# Tuning an antibody Fv against a bacterial thiamin transporter protein

The target is a thiamin transporter membrane protein from Gammaproteobacteria, or possibly one domain of it.

Target sequence: MKLYRALCLVAALLGSAVWTQTAQAAEDPALDSATASAVVEQTVNLNQATSAELQLLKGVGPKTAEAIIAWREQEGPFQDVEQLLAIKGIGEKTLQAIRDRLTL

Starting antibody Fv: VH: EVQLVQSGAEVKKPGSSVKVSCKASGGTLDNLVFSWVRQAPGQGLEWMGAINATRGTANYAQKFQGRVTITADESTSTAYMELSSLRSEDTAVYYCARLDLEDNYLDYWGQGTLVTVSS VL: NFMLTQPHSVSESPGKTVTISCTRSSGSIELNSVQWYQQRPGSAPTTVIYEDSKRPSGVPDRFSGSIDSSSNSASLTISGLKTEDEADYYCQSLSSIPYGSVFGGGTKLTVL

This is the structural model for those sequences.
Amino acid sequence: MKLYRALCLVAALLGSAVWTQTAQAAEDPALDSATASAVVEQTVNLNQATSAELQLLKGVGPKTAEAIIAWREQEGPFQDVEQLLAIKGIGEKTLQAIRDRLTL
Amino acid sequence: EVQLVQSGAEVKKPGSSVKVSCKASGGTLDNLVFSWVRQAPGQGLEWMGAINATRGTANYAQKFQGRVTITADESTSTAYMELSSLRSEDTAVYYCARLDLEDNYLDYWGQGTLVTVSS
Amino acid sequence: NFMLTQPHSVSESPGKTVTISCTRSSGSIELNSVQWYQQRPGSAPTTVIYEDSKRPSGVPDRFSGSIDSSSNSASLTISGLKTEDEADYYCQSLSSIPYGSVFGGGTKLTVL
């Protein structure tokens, strides 16, 4: 438990309207209310994510992220996360570690 | 060490079905994926389909979609491949193999099952 | 999907080196790992190379694998050829079908 409250202060903008809301790394109230431990559980859309967003996934470095992007450009959108196993550098341990964070 | 043992050779008539079994034993059998690969006489290897016995999901090559059914019994670590509407072109050795999910290659192969389709 | 094309046969003398090619028809060969299987007459295949260039335990280091991105191909190289290397060799990659495989047509290696 710990870091935050159901903070609303962070959050709206106007010129400084965001001042009403952002003041700090706290952007949307949903993110803030989830606590620090939930901060790393953002979902990543496998078909739309950038290389930088893919690299937020545990076990996915720059080369693997580029391979994922190249795969979807070459083969079309992912329809099943198990298709990641065809990509060089992704084995079952990596897939299990990230499966719950992936959306299509 | 994992070992895959397949059922024995079969002689079938055109239009019938065949069901080949593959039992895995030894080693750690978690997330066991059985892959089915056939080889007609004098021909190359041809992937037919696979099943993840733990998850219960099967996938098939388009060529065999509608004719092949792959099932598994996780409690006995056994997979089954059934090919229906047999024709002479289906005469082949049918292999099962384990797909290693970490390194993504077929690391253990069964001994093969010869299926002969003749009238 | 893609095809993997191999020469039908290659031959070489004992002690020499042979290279077997595997050319991918569409999409980049770098994207998927390439495996190589050896099949002796009457036997099931066994793996000699996985993940482009890695050897399973027990496979001698005279078997090596490589990727050439410019020709969109993989190669299996066998140095110090021995008569027991006479076999059929298949390249393989995973396909876009989950757990799916695409095999090359196979290459018969004759050791003369």
């Amino acid at each position: 438990m710990k870091l935050y409250r159901a903070l609303c202060l962070v959050a709206a903008l106007l010129g400084s309207a965001v001042w009403t809301q952002t003041a700090q790394a706290a952007e949307d109230p949903a993110l803030d209310s989830a606590t620090a431990s939930a901060v790393v559980e953002q979902t990543v859309n496998l078909n739309q994510a950038t290389s930088a967003e893919l690299q937020l996934l545990k076990g996915v470095g720059p080369k693997t992220a580029e391979a994922i992007i190249a795969w979807r450009e070459q083969e079309g959108p992912f329809q099943d996360v198990e298709q990641l196993l065809a990509i060089k550098g992704i084995g079952e341990k990596t897939l299990q570690a990230i499966r719950d964070r992936l959306t299509l | 060490e994992v070992q895959l043992v397949q059922s024995g050779a079969e002689v079938k008539k055109p239009g019938s079905s065949v069901k080949v079994s593959c039992k895995a034993s030894g080693g750690t059998l978690d997330n066991l994926v059985f892959s089915w690969v056939r080889q007609a006489p004098g021909q190359g290897l041809e992937w037919m389909g696979a099943i993840n016995a733990t998850r219960g999901t099967a996938n098939y090559a388009q060529k065999f979609q509608g004719r092949v059914t792959i099932t598994a019994d996780e409690s006995t670590s056994t997979a089954y491949m059934e090919l229906s509407s047999l024709r002479s072109e289906d005469t082949a050795v049918y292999y099962c193999a384990r797909l290693d999910l970490e390194d993504n290659y077929l690391d253990y192969w069964g001994q093969g099952t010869l299926v002969t389709v003749s009238s | 999907n893609f095809m993997l094309t191999q020469p039908h046969s290659v031959s070489e003398s004992p002690g020499k080196t042979v290279t077997i090619s595997c050319t991918r028809s569409s999409g980049s060969i770098e994207l998927n790992s390439v495996q190589w299987y050896q099949q002796r007459p009457g036997s099931a295949p066994t793996t000699v190379i996985y993940e482009d260039s890695k050897r399973p335990s027990g496979v001698p280091d005279r078997f090596s694998g490589s990727i050439d991105s410019s020709s969109n191909s993989a190669s299996l190289t066998i140095s110090g050829l021995k008569t027991e290397d006479e076999a059929d060799y298949y390249c393989q990659s995973l396909s876009s079908i989950p757990y799916g495989s695409v095999f090359g047509g196979g290459t018969k290696l004759t050791v003369l």

Numbering is sequential along each chain: H: and L: mark the binder's heavy and light chains, and target residues have no prefix. All structures and binding outcomes here are computed predictions, with no experimental measurements behind them.

The starting design spreads over several target helices and the loop from Ile87 to Gly91. In CDR-L1, L:Leu31 rests on Ala67, Ala70 and Trp71, while L:Asp52 of CDR-L2 forms a salt bridge with Lys88. CDR-L3 covers Glu82, Gln83 and Ala86, and CDR-H3 lies along the stretch from Leu85 to Lys93. Each design is compared with the reference, the best design so far, beginning with this one.

1. L:p.Leu94Phe, in CDR-L3, is predicted to weaken binding greatly. The leucine sits against Ala86, whereas the phenylalanine design cannot be placed reliably on the target. The space beside this small alanine may be too tight for a rigid ring.

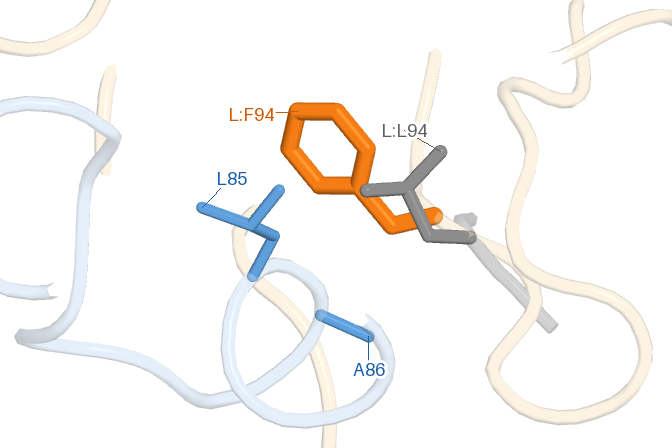
L:p.Leu94Phe beside Leu85 and Ala86, with the old side chain gray, the new one orange and target residues blue. Only one of the repeated predictions is pictured each time, with dashes for its possible hydrogen bonds; the discussion ignores those that don't recur across predictions.

2. H:p.Asn104Asp, in CDR-H3, is expected to reduce affinity sharply. Asparagine touches Leu85 and hydrogen-bonds to the backbone of Leu85 and Ile90; with aspartate, no dependable complex emerges. An amide can donate hydrogen bonds to backbone carbonyls and a carboxylate cannot, which probably explains the loss.

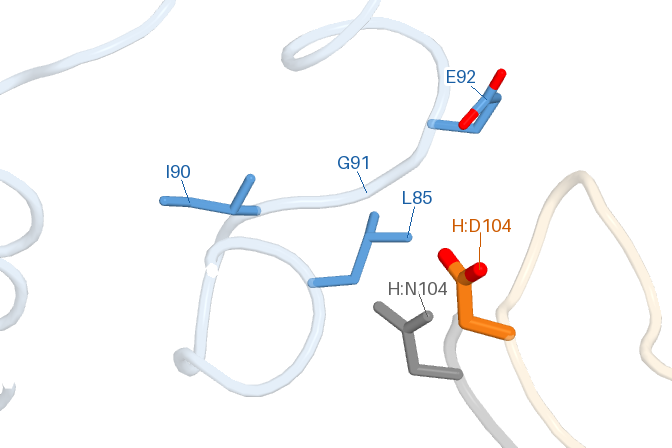
H:p.Asn104Asp laid onto the earlier pose, near Leu85, Ile90, Gly91 and Glu92.

3. Together, L:p.Asp52Glu and L:p.Leu94Tyr are predicted to weaken binding severely. The original residues meet Lys88 and Ala86 respectively, but the new pose is too uncertain to read. Another ring at L:94 fits the crowding explanation, although the longer acid could also contribute.

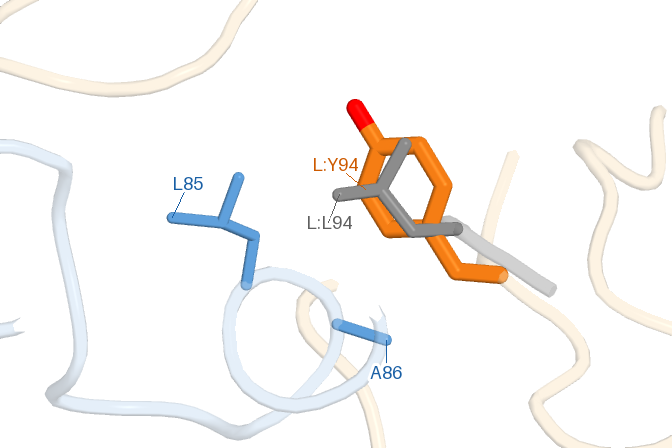
L:p.Leu94Tyr superimposed on the earlier pose, with Leu85 and Ala86.

4. The CDR-L3 pair L:p.Ser95Phe and L:p.Ser96Leu is expected to reduce affinity. L:Ser95 grazes Ala86, and the phenylalanine finds no lasting partner. L:Ser96 lies against Trp71 and bonds through its backbone to Gln83, while the leucine meets Leu85 and Gly91 in a shifted pose. L:Ile97 gains packing and H:Leu101 switches its backbone bond from Glu92 to Lys93, but H:Asn31 loses its bond to Glu92. The added bulk seems to force a poorer fit.

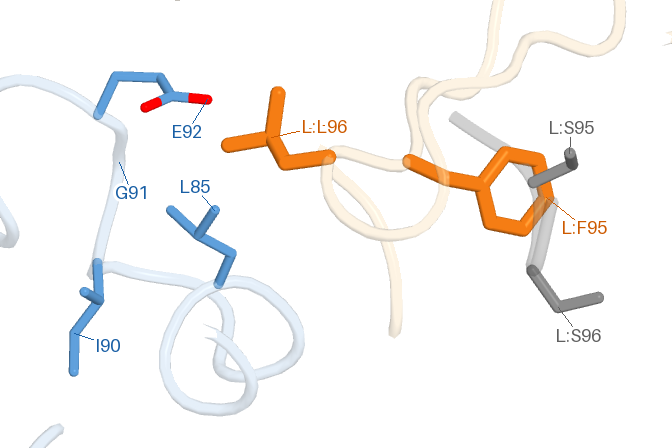
L:p.Ser96Leu and L:p.Ser95Phe near Leu85, Ile90, Gly91 and Glu92, with the old binder laid onto the new pose.

5. Combining H:p.Asp100Asn with L:p.Ser96His is predicted to strengthen binding, and this design becomes the reference. Neither residue at H:100, in CDR-H3, touches the target consistently, and histidine keeps serine's contacts with Trp71 and Gln83. The contacts therefore leave the gain unexplained, and neither substitution can take the credit alone.

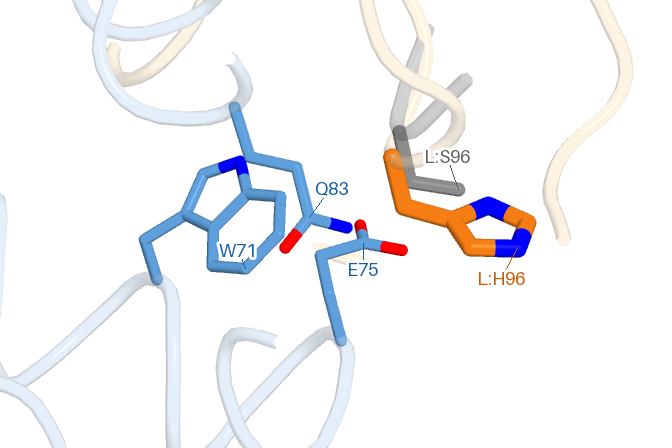
L:p.Ser96His with Trp71, Glu75 and Gln83.

6. L:p.Asp52Trp with L:p.Leu94Glu is expected to reduce affinity greatly. No trustworthy pose results. Tryptophan cannot replace the salt bridge to Lys88, and glutamate brings a charge to the nonpolar contact with Ala86, so either could be responsible.

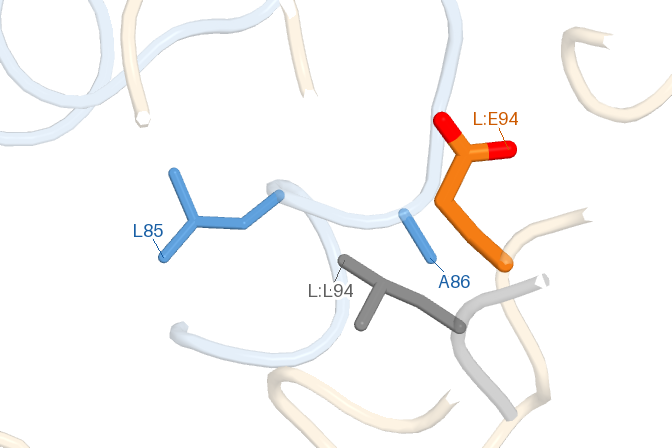
L:p.Leu94Glu next to Leu85 and Ala86.

7. The design carrying L:p.Leu31Val and L:p.Pro98Tyr is predicted to weaken binding. Valine keeps Trp71 and the backbone bond to Lys88 but no longer reaches Ala67 or Ala70. In CDR-L3, tyrosine retains proline's contact with Gln83 and trades Asp80 for Glu82, while L:His96 picks up Glu75. Thinner hydrophobic packing is a plausible cause, as is losing proline's stiffness.

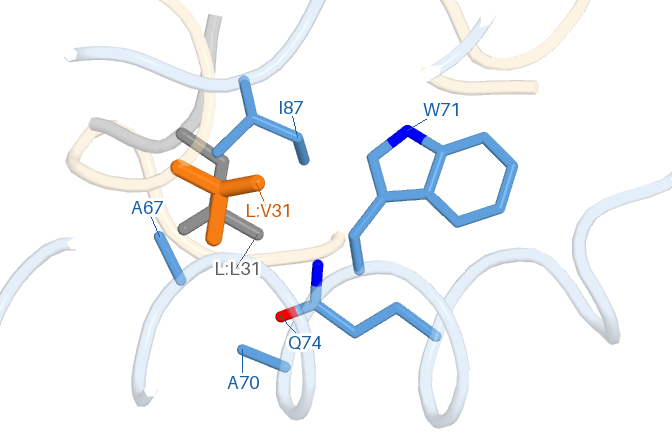
L:p.Leu31Val among Ala67, Ala70, Trp71, Gln74 and Ile87.

8. L:p.His96Thr is expected to reduce affinity steeply. Histidine leans on Trp71 with its backbone bonded to Gln83, while threonine yields no reliable placement. Threonine branches at the beta carbon, right beside the backbone, and may distort this part of CDR-L3.

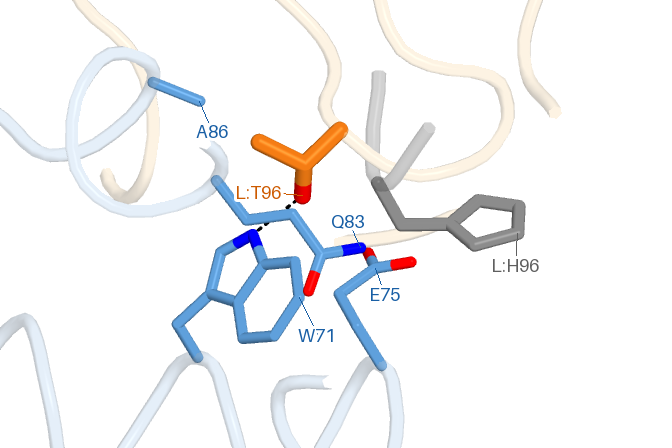
L:p.His96Thr with Trp71, Glu75, Gln83 and Ala86.

9. Pairing H:p.Glu102Asp with L:p.Ser33Trp is predicted to weaken binding. The CDR-H3 glutamate hydrogen-bonds to the backbone of Lys93, whereas the shorter aspartate only brushes Glu92 and Lys93. In CDR-L1, tryptophan presses on Lys88, which serine hardly reaches, but the bonds from H:Asn104 to Ile90 and from L:Leu31 to Lys88 disappear. The new packing apparently fails to repay the lost hydrogen bonds.

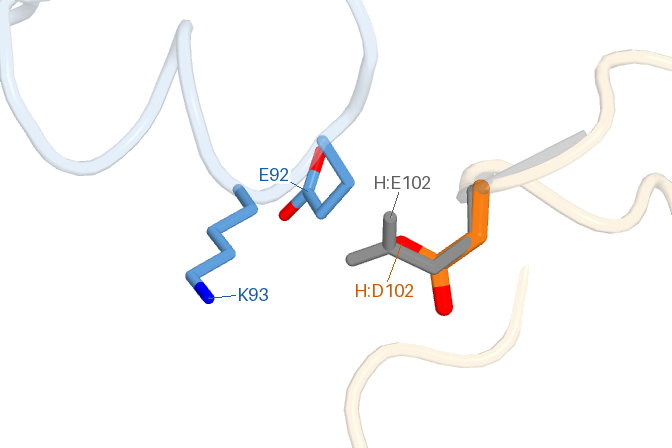
H:p.Glu102Asp beside Glu92 and Lys93.

10. L:p.Leu31Trp plus L:p.Ser33Asp is expected to reduce affinity by a wide margin. Tryptophan keeps most of leucine's contacts but exchanges Ala67 for Gln74. Aspartate lies against Lys88 without forming a salt bridge, and L:Asn32 gains Trp71. Meanwhile L:Ser28 and L:Glu30 lose their backbone bonds to Gln74 and Lys88 respectively, suggesting that CDR-L1 is pushed out of position.

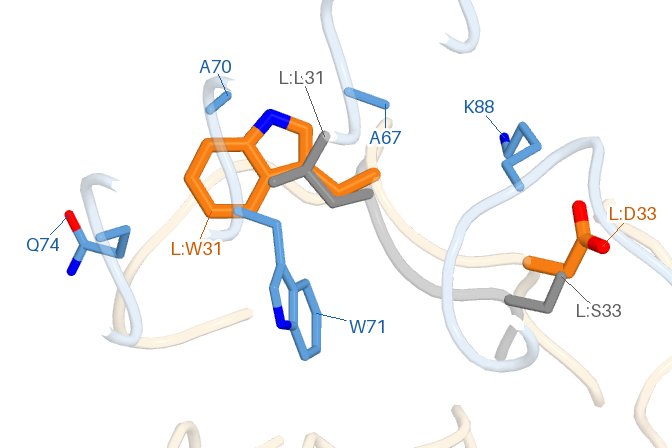
L:p.Leu31Trp and L:p.Ser33Asp with Ala67, Ala70, Trp71, Gln74 and Lys88.

11. L:p.His96Val is predicted to weaken binding greatly. Histidine's contacts with Trp71 and Gln83 give way to an uncertain pose. Valine shares threonine's branched shape but lacks its hydroxyl, so their similar outcomes point to shape more than polarity.

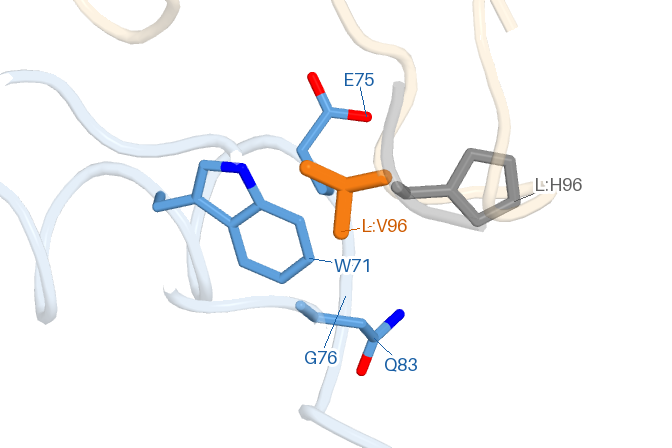
L:p.His96Val laid onto the earlier pose, near Trp71, Glu75, Gly76 and Gln83.

12. The combination of L:p.Leu31Tyr and L:p.Asp52Leu is expected to reduce affinity sharply. Tyrosine keeps Ala67 and Ala70 and hydrogen-bonds to Glu66, but leaves Trp71. Leucine at L:52 touches Lys88 without any means of pairing with its charge. Although L:Tyr99 gains Leu85, the bonds from H:Asn31 to Glu92 and from L:Glu30 to Lys88 are lost. Both substitutions remove plausible anchors, and their effects cannot be separated.

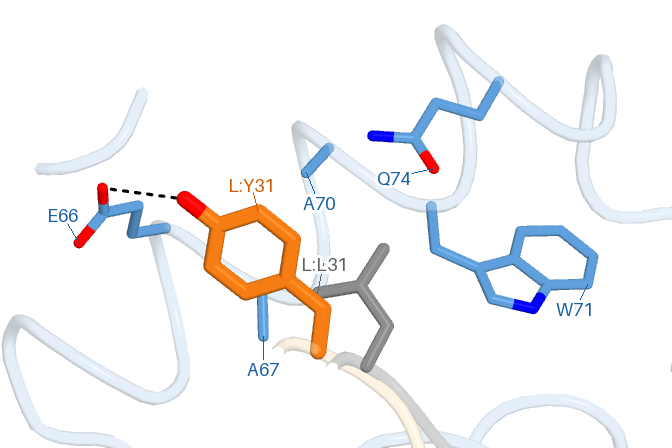
L:p.Leu31Tyr beside Glu66, Ala67, Ala70, Trp71 and Gln74.

13. L:p.Ser28Thr and L:p.Ser95Val together are predicted to weaken binding severely. Threonine preserves the backbone bond to Gln74, and valine, like serine, only skims Ala86. The contacts offer no explanation for the drop.

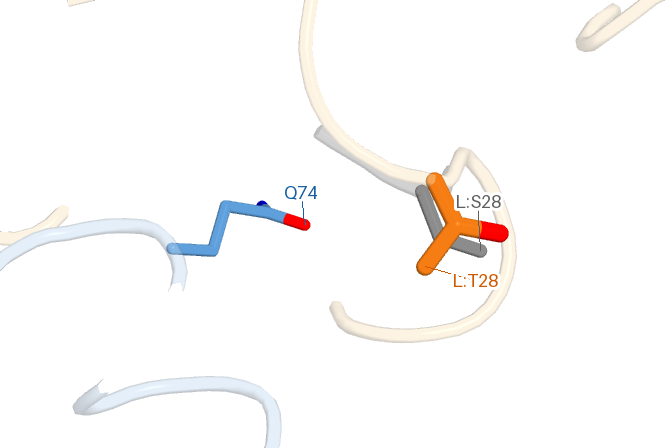
L:p.Ser28Thr next to Gln74.

14. H:p.Asn104Gln is expected to enhance affinity and joins the reference. Glutamine keeps the hydrogen bonds to the backbone of Leu85 and Ile90 and also bonds to that of Ile87. Elsewhere, H:Leu101 settles against Leu85 and L:His96 against Glu75, while L:Arg24 loses its salt bridge to Glu75. Set beside the aspartate result, this suggests that the site favors a neutral amide and rewards a little more reach.

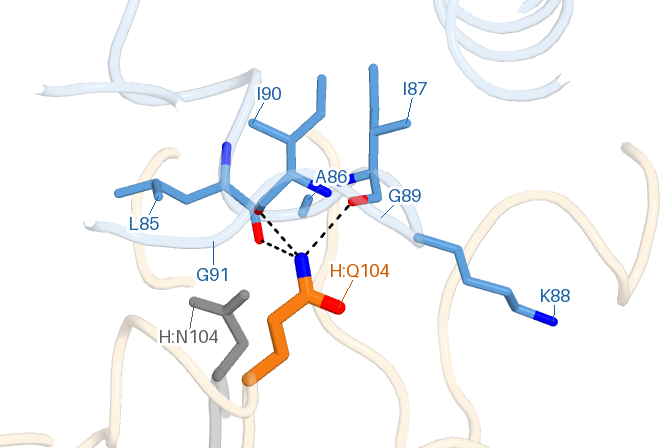
H:p.Asn104Gln with the target stretch from Leu85 to Gly91.

15. L:p.Tyr99Phe, in CDR-L3, is predicted to weaken binding greatly. The ring still lies against Glu82, but the hydrogen bond to it is gone, and H:Leu101 slips off Leu85. Since only a hydroxyl is removed, its bond to Glu82 is probably an important anchor.

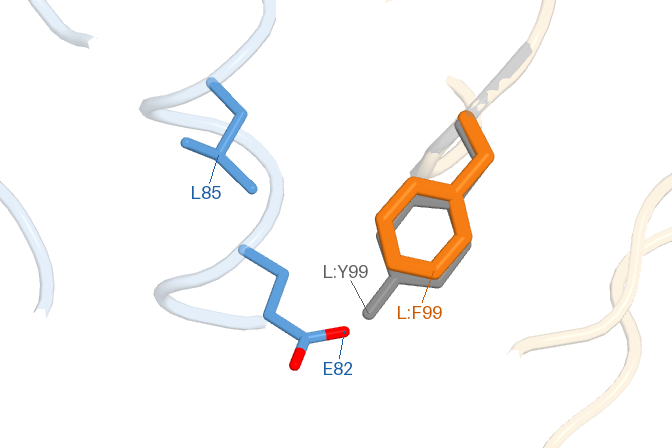
L:p.Tyr99Phe beside Glu82 and Leu85.

16. L:p.Asn32Met with L:p.His96Ser is predicted to strengthen binding, and both enter the reference. In CDR-L1, methionine gives up asparagine's bond to the Ala86 backbone and instead nestles against Trp71, Glu75 and Ala86. Serine, the starting residue at L:96, keeps histidine's contacts, and the salt bridge from L:Arg24 to Glu75 returns. The new packing or the restored charge pair may help, but neither substitution is isolated.

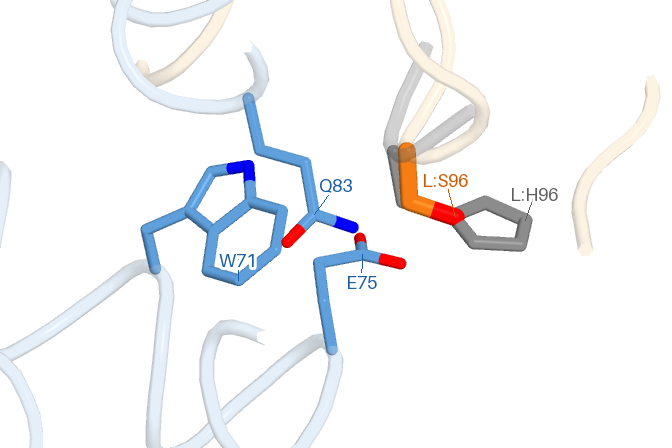
L:p.His96Ser with Trp71, Glu75 and Gln83.

17. L:p.Met32Ser is expected to leave affinity about the same, so the reference keeps methionine. Serine loses the packing against Trp71, Glu75 and Ala86 but recovers the hydrogen bond to the Ala86 backbone. The two ways of engaging this spot appear roughly equivalent.

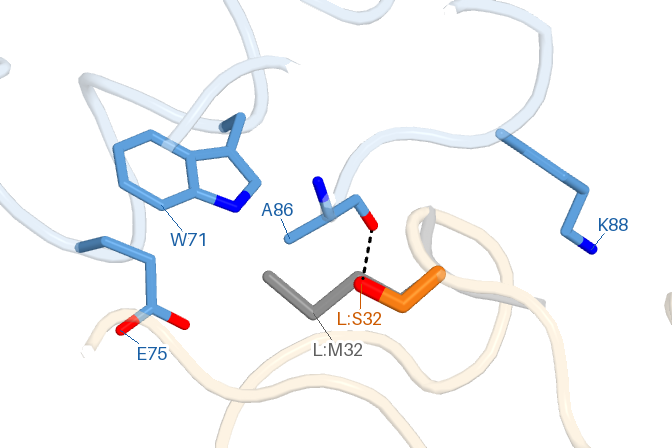
L:p.Met32Ser among Trp71, Glu75, Ala86 and Lys88.

The best overall is design 16, which is predicted to bind far more strongly than the start and has a confidently modelled interface. It carries H:p.Asp100Asn, H:p.Asn104Gln and L:p.Asn32Met, with L:96 back at serine.

Final sequence: VH: EVQLVQSGAEVKKPGSSVKVSCKASGGTLDNLVFSWVRQAPGQGLEWMGAINATRGTANYAQKFQGRVTITADESTSTAYMELSSLRSEDTAVYYCARLNLEDQYLDYWGQGTLVTVSS VL: NFMLTQPHSVSESPGKTVTISCTRSSGSIELMSVQWYQQRPGSAPTTVIYEDSKRPSGVPDRFSGSIDSSSNSASLTISGLKTEDEADYYCQSLSSIPYGSVFGGGTKLTVL

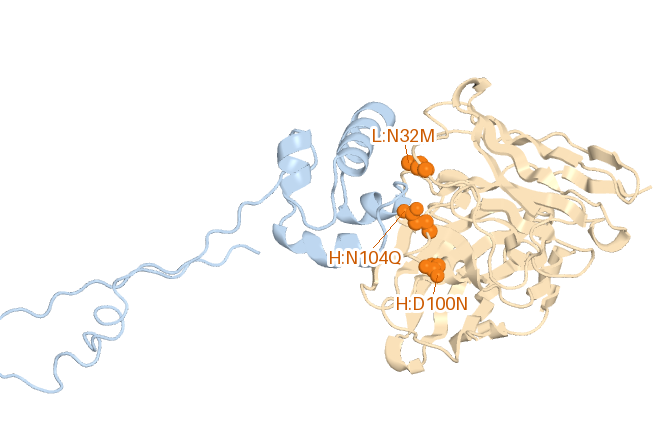
The whole final complex, with the target pale blue, the binder pale orange and side chains that differ from the start as orange spheres.

The predictions favor a binder that hydrogen-bonds to the target's backbone from Leu85 to Lys93 while fitting closely around Trp71 and Ala86. The clearest preferences come from single substitutions: a neutral amide at H:104, ideally glutamine; tyrosine at L:99 for its hydroxyl; and leucine over phenylalanine at L:94. Serine or histidine suits L:96, and L:32 accepts either methionine's packing or serine's hydrogen bond.

Paired substitutions give less certain support for keeping a medium-sized leucine at L:31, aspartate at L:52 opposite Lys88, glutamate's reach at H:102, and small serines at L:28, L:33 and L:95. The predictions disfavor an acid at H:104, rings at L:94 and beta-branched residues at L:96, along with added bulk that gains packing while dislodging neighboring hydrogen bonds.